# Shaping a nanobody against an archaeal DUF2769 protein

The target was an archaeal protein containing DUF2769, a domain of unknown function. The sequence used may cover just one domain of the protein.

Target sequence: MNKGLESKVPFIVENITRCMCPGCPVQTGSQCVNEKLGKLDEVMKNVSEGKAPKPEDVPGVYCSSGIAMCSDLDPSQVCICGSCAVWRDHNLVNGKPVYYFCQNGKAQ

Starting nanobody: QVQLVESGGGLVQAGGSLRLSCAASGFDFDEYAMAWYRQAPGKEREWVAAISDDGRSTKYADSVKGRFTISRDNAKNTVYLQMNSLKPEDTAVYYCYVFTIFTYWGQGTQVTVSA

In silico complex, binder last:
Amino acid sequence: MNKGLESKVPFIVENITRCMCPGCPVQTGSQCVNEKLGKLDEVMKNVSEGKAPKPEDVPGVYCSSGIAMCSDLDPSQVCICGSCAVWRDHNLVNGKPVYYFCQNGKAQ
Amino acid sequence: QVQLVESGGGLVQAGGSLRLSCAASGFDFDEYAMAWYRQAPGKEREWVAAISDDGRSTKYADSVKGRFTISRDNAKNTVYLQMNSLKPEDTAVYYCYVFTIFTYWGQGTQVTVSA
């Protein structure tokens, strides 16, 4: 089966740079996320040098990559995906799940 | 270079109102969602409100819902926070934030709500 059809949202630089998850309340108290954010300059430099971005290095775009690997997120906080351009541009309001992709899995 | 400059803070009595502004420059403002955060003394910075790039979708923390309104004027590269029915618990430094993979914060504007 074509791997290009596995995700409704492509895991590409355009979506990574616009993703709201790095500032989402669900993630702001996570030390695991904060450590990944501290390494993002190096990750994106490697991507600009031709390395593919890896979901484990990006604390976001869970609508593409699935459930977050960090275990210390706070899902009792408000999900802000409904205000995200990536969510809107890929029509995720009509998909499954609709929000909290970090907890519920990638968009289908 | 990204710059976010907050203004409009001050001292206000409980029950009063303030309007905060954030002037943004150094990026394509209308392509990014924006937020307000706040930090009270001795506490962690907390998210207050977010607004989509086109201004059509907003979200609020439960503690401010119904009292605060986030808005933006993309022609002026400015995001606003209208704060009504202020409480002493709203006392904090308020920060403007742009949703991108890199963290950019303003210097903040102090809001103090006296009983």

The target site combined loop residues (M20, P22, G23, V78, I80) with helical ones, including hydrophobic L37, L40 and M44, polar S83, and positively charged R18 and R88.

All structures and binding effects described here were predicted by computation, not measured. Each candidate was made from, and compared with, the best design so far, called the reference. Mutations always refer to the nanobody, and numbering is sequential along each chain rather than following an antibody scheme.

## 1. T100P

T100P, in CDR3, had a strongly negative predicted effect. Threonine had only grazed target T17 and P22, yet the proline variant could not be placed reliably. Proline restricts the backbone and lacks an amide hydrogen, so it may have distorted the loop.

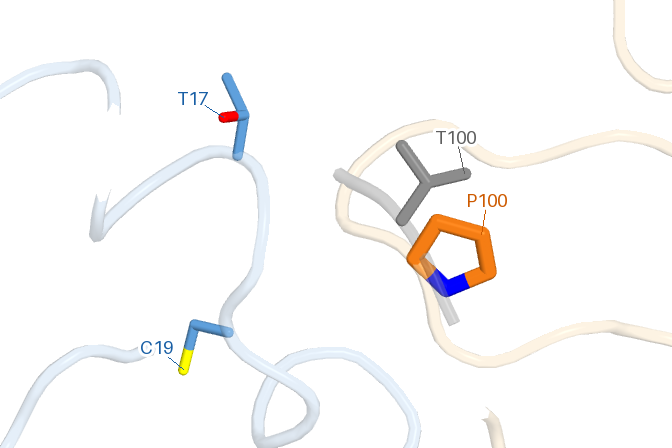
T100P beside target T17 and C19, with the old side chain gray, the new one orange and target residues blue. Throughout, dashed lines are the polar contacts of just the one model drawn; the text follows the consensus of the predictions, so the two can differ.

## 2. T103Q

The CDR3 mutation T103Q was expected to enhance affinity. Threonine had made no lasting contact, whereas glutamine hydrogen-bonded to the target's P22 backbone and rested against L37. Its longer polar side chain probably supplied the necessary reach. This candidate became the reference.

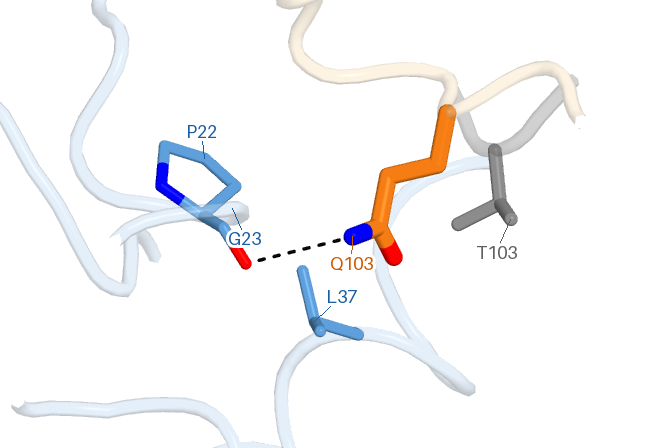
T103Q with target P22, G23 and L37.

## 3. D28E, I101L, Q103G

Combining D28E in CDR1 with I101L and Q103G in CDR3 left the modelled interaction about the same. Position 28 stayed off the interface, and leucine kept target I16 and L40 while trading T17 for M44.

Q103's contacts disappeared, as did a hydrogen bond from nanobody T100 to the target's T17 backbone. Nanobody F102 gained packing against target L40 and D41, perhaps compensating. The reference was unchanged.

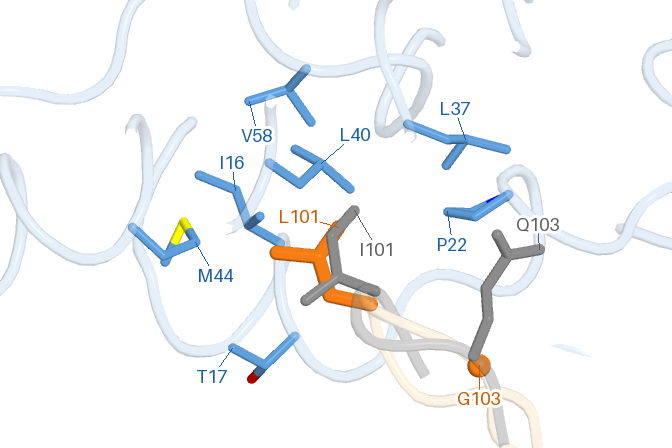
I101L and Q103G among target I16, T17, P22, L37, L40 and M44.

## 4. S57R, F99L, T100I

S57R in CDR2, with F99L and T100I in CDR3, was expected to hurt badly. In the reference, S57 hydrogen-bonded to target G82 and S83, F99 covered target M20, G23 and I80, and T100 bonded to the target's T17 backbone. The variant had no dependable binding pose, leaving the individual costs unclear.

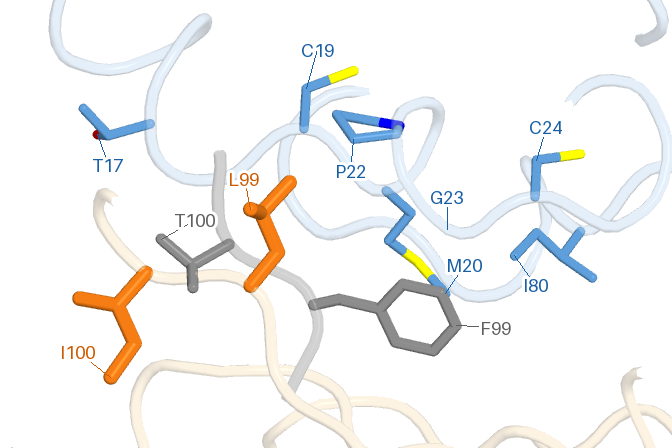
F99L and T100I overlaid on the reference pose, near target T17, M20, G23 and I80.

## 5. A50T, D53Q, F102L

The modelled interaction got much weaker with A50T and D53Q in CDR2 and F102L in CDR3. Neutral glutamine lay against target A85 instead of forming a salt bridge with R88, and nanobody R56 now sat near that like-charged arginine. Leucine lost F102's packing on target M44, while position 50 remained marginal. Poorer electrostatics and packing plausibly both contributed.

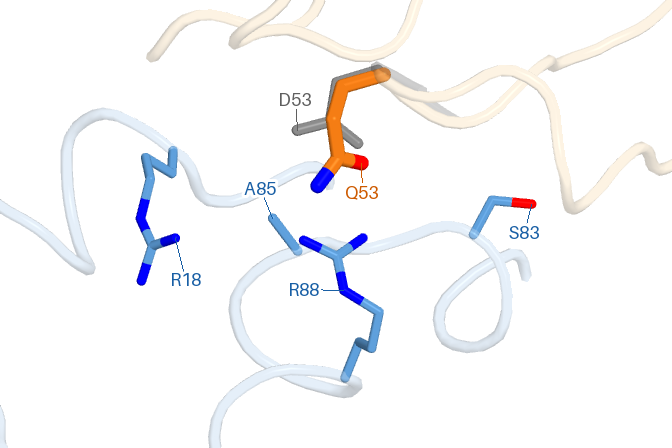
D53Q with target R18, S83, A85 and R88.

## 6. Y32D, S52T, D53Y

Together, Y32D in CDR1 and S52T and D53Y in CDR2 were expected to reduce affinity sharply. Y32 had brushed target T17, S52 had rested on target S83, and D53 had paired with target R88. No convincing complex emerged. Tyrosine cannot replace that charge pairing, although any of the mutations could have been responsible.

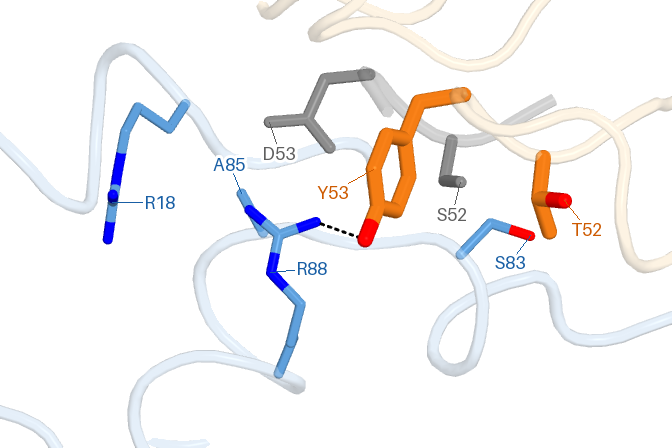
D53Y and S52T near target R18, S83, A85 and R88.

## 7. A33V, I101V, F102Y

For A33V in CDR1 plus I101V and F102Y in CDR3, the predicted effect was heavily negative. The original residues all met hydrophobic parts of the target: alanine at M20, isoleucine at I16 and L40, and phenylalanine at M44. Although the replacements were chemically modest, the variant's placement was too uncertain to reveal a cause.

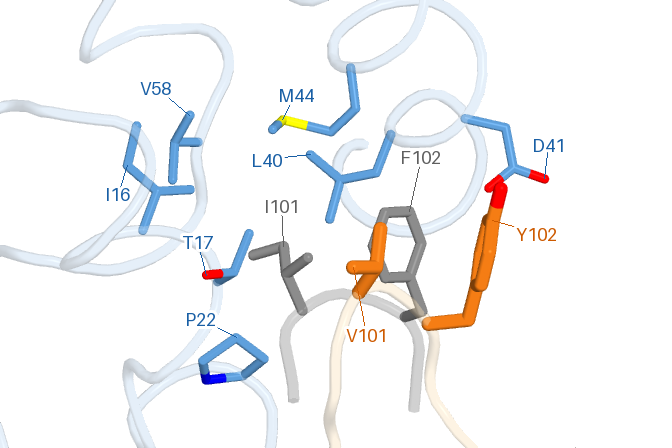
I101V and F102Y overlaid on the reference pose, beside target I16, L40, D41 and M44.

## 8. E31L, F99Y, I101G

With E31L in CDR1 and F99Y and I101G in CDR3, the modelled interaction got stronger. Position 99 left target M20, G23 and I80 for T17, P22 and L40, adding a hydrogen bond to the I16 backbone. Much of that surface had been occupied by nanobody I101, so glycine may have made room.

The backbone of L31 also bonded to target R18, and nanobody F102 gained contact with target D41, while T100 lost its hydrogen bond. All three mutations entered the reference.

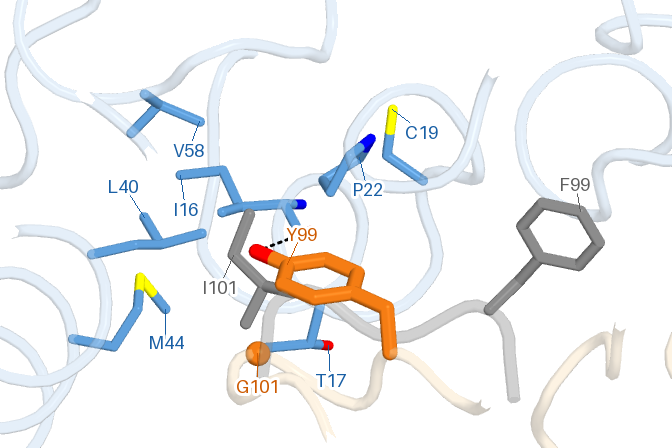
F99Y and I101G among target I16, T17, P22, L40 and M44.

## 9. Y32F, T100D, Q103S

A large negative effect was predicted for Y32F in CDR1 with T100D and Q103S in CDR3. The replaced residues had made only glancing contacts in this reference, including target T17 and L37, yet the variant found no reliable pose. Those contacts did not explain the loss.

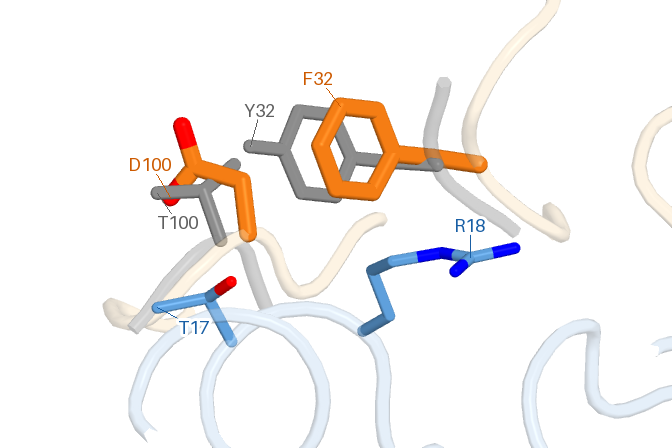
Y32F and T100D beside target T17 and R18.

## 10. D30S, D54L, G101I

D30S, D54L and G101I, one in each CDR, were expected to hurt. Position 30 stayed out of contact, but leucine removed D54's salt bridge to target R88, and nanobody S57 lost its bond to target G82.

Isoleucine reclaimed target I16, T17 and L40, while nanobody Y99 shifted back toward target M20, G23 and I80. This suggested that positions 99 and 101 competed for space, though that cost could not be separated from the lost charge.

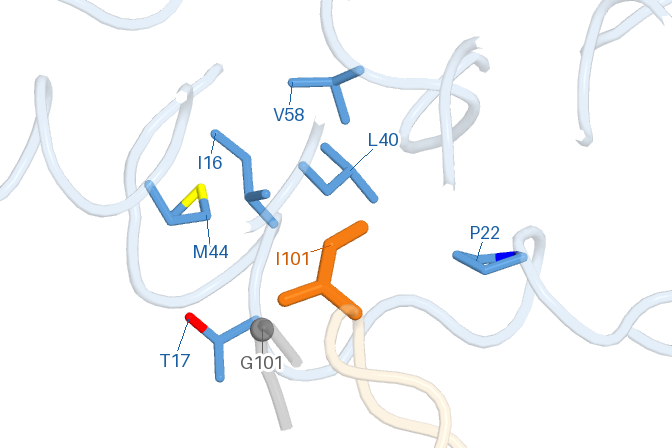
G101I with target I16, T17, P22 and L40.

## 11. D53N, Y97F

Pairing D53N in CDR2 with Y97F in CDR3 made the modelled interaction far weaker. D53 had formed salt bridges with target R18 and R88, and Y97 had lain against target G23. The variant could not be positioned with confidence. Both mutations roughly preserved shape, pointing to the missing charge, the missing hydroxyl, or both.

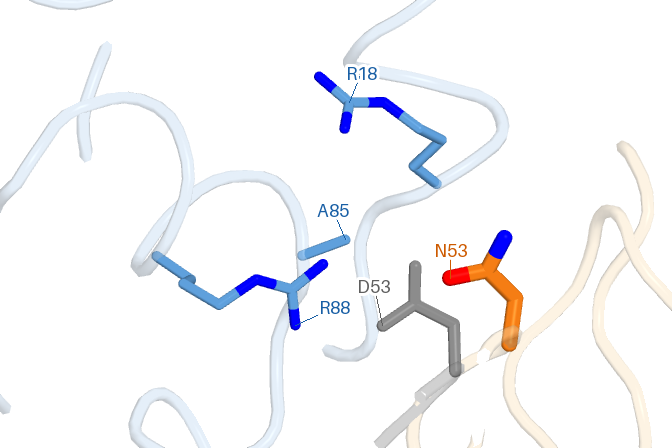
D53N near target R18, A85 and R88.

## 12. S57N

S57N, in CDR2, was expected to reduce affinity. Serine had hydrogen-bonded to the target's G82 backbone and to S83. Asparagine touched both residues but bonded to neither, suggesting that its larger amide could not match the hydroxyl's geometry.

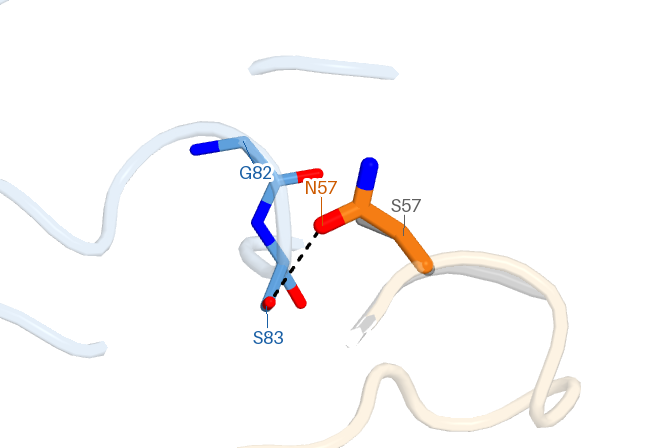
S57N beside target G82 and S83.

## 13. S52W, D53Y, G101L

The predicted effect of S52W and D53Y in CDR2, with G101L in CDR3, was strongly negative. The nanobody adopted a different pose. Position 52 moved from target S83 to G23, C24, P25 and T28, D53's salt bridges vanished, and leucine reached a target patch including I16, L40 and V58. The added bulk probably did not fit the earlier arrangement.

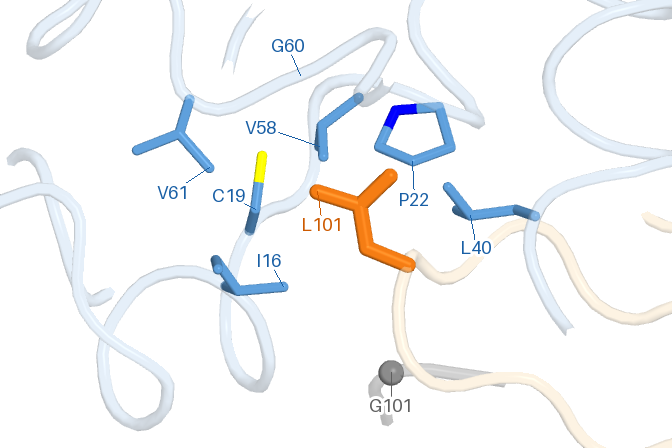
G101L among target I16, C19, P22, L40, V58 and G60.

## 14. L31Q, Y99F

L31Q in CDR1 and Y99F in CDR3 were together expected to help. Phenylalanine stayed against target T17, P22 and L40 without tyrosine's bond to I16, so the hydroxyl seemed unnecessary for that placement. Glutamine only skimmed target R18, which also lost its salt bridge with nanobody D53. These contact changes did not account for the gain, but the candidate became the reference.

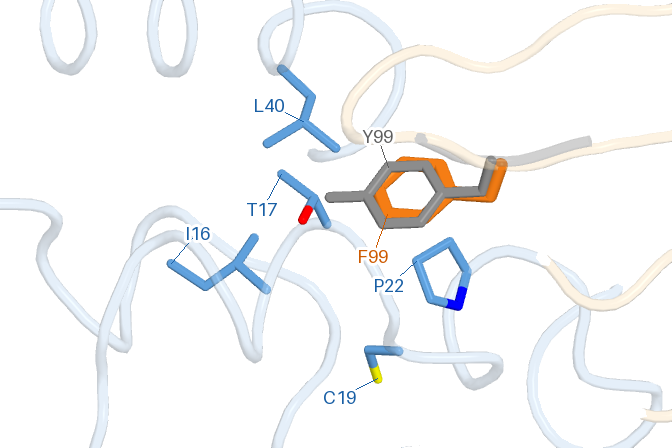
Y99F with target I16, T17, C19, P22 and L40.

## 15. Y32D

On its own, Y32D in CDR1 made the modelled interaction much weaker. Tyrosine had lightly touched target T17, and aspartate lightly touched T17 and R18, so the contacts offered little explanation. The aromatic ring may have supported the nanobody's own loops.

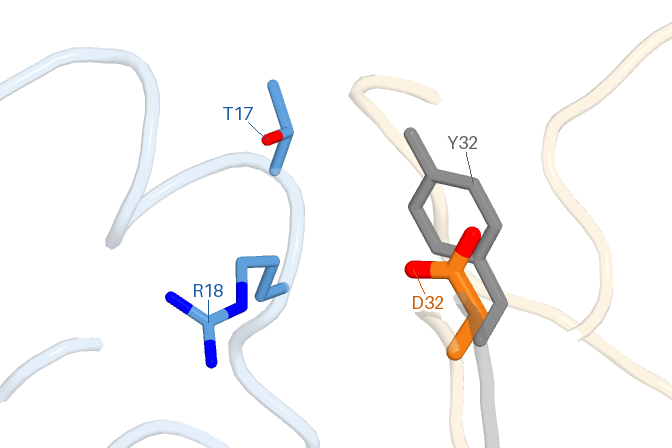
Y32D next to target T17 and R18.

## 16. Y97V

Y97V, in CDR3, was expected to reduce affinity greatly. Tyrosine had pressed against target G23 and hydrogen-bonded to its backbone, whereas the valine variant had no trustworthy pose. Short and nonpolar, valine presumably could supply neither interaction.

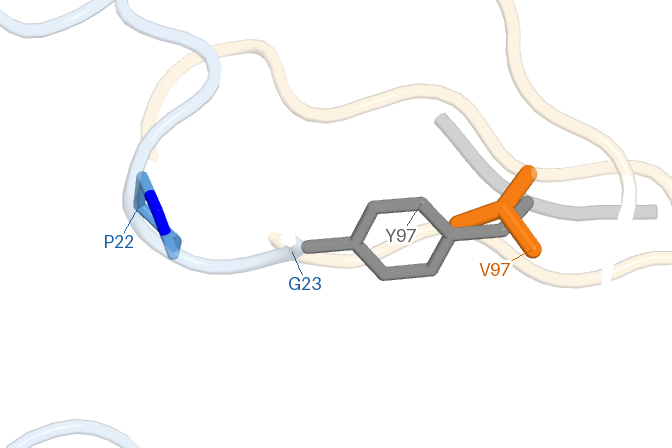
Y97V near target P22 and G23.

## 17. S57R

The CDR2 mutation S57R had a large negative predicted effect. Arginine lay against target G82 and W87 but lost serine's hydrogen bonds. As with asparagine, a larger polar group seemed a poor substitute for a small, well-placed hydroxyl.

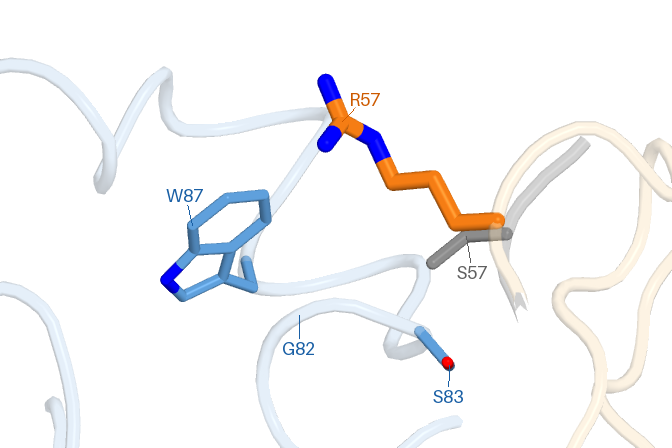
S57R with target G82, S83 and W87.

## 18. Q103G

Made alone, Q103G in CDR3 was expected to hurt severely. Contact with target L37 disappeared, and nanobody F99 slid from target P22 and L40 back to M20 and G23, although framework Y37 gained packing on target T28.

Candidate 3 had tolerated this mutation alongside others, including leucine at 101. With glycine already there, another glycine may have left the loop too flexible.

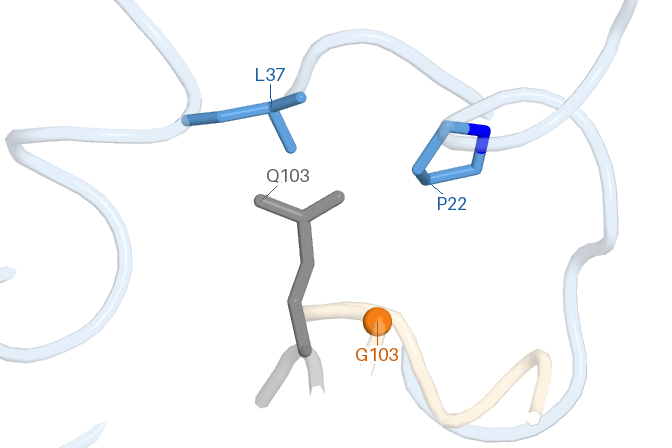
Q103G beside target P22 and L37.

## The final design

Candidate 14 was the best overall, with a modelled interaction far stronger than the start's. Its net mutations were E31Q, I101G and T103Q, since position 99 had returned to phenylalanine.

Final nanobody: QVQLVESGGGLVQAGGSLRLSCAASGFDFDQYAMAWYRQAPGKEREWVAAISDDGRSTKYADSVKGRFTISRDNAKNTVYLQMNSLKPEDTAVYYCYVFTGFQYWGQGTQVTVSA

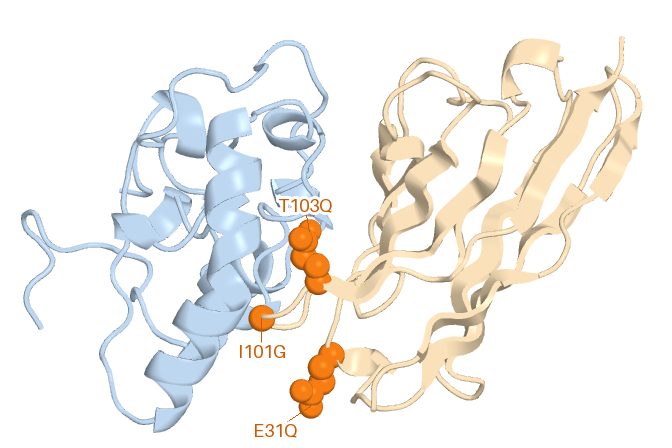
The final complex, with the target pale blue, the nanobody pale orange and side chains differing from the start as orange spheres.

## What this target wants

In CDR2, the predictions favored aspartates at 53 and 54 facing target R88, though these were only mutated alongside other positions. They also favored serine at 57, bonding to target G82 and S83.

In CDR3, they favored tyrosine at 97 against target G23, an aromatic ring at 99 against target T17, P22 and L40, and glycine at 101, apparently leaving that ring room. Phenylalanine at 102 covered target D41 and M44, while glutamine at 103 reached target L37.

Nanobody A33 and S52 added close contacts with target M20 and S83. Framework Y37, W47 and K59 also engaged the target, around G23, P25 and I80, but were never varied.

The predictions argued against neutralizing the acidic pair, enlarging S57, shrinking Y97 or placing glycine at both 101 and 103. They also favored keeping Y32 and T100: despite their slight final contacts, every candidate that changed either fared far worse.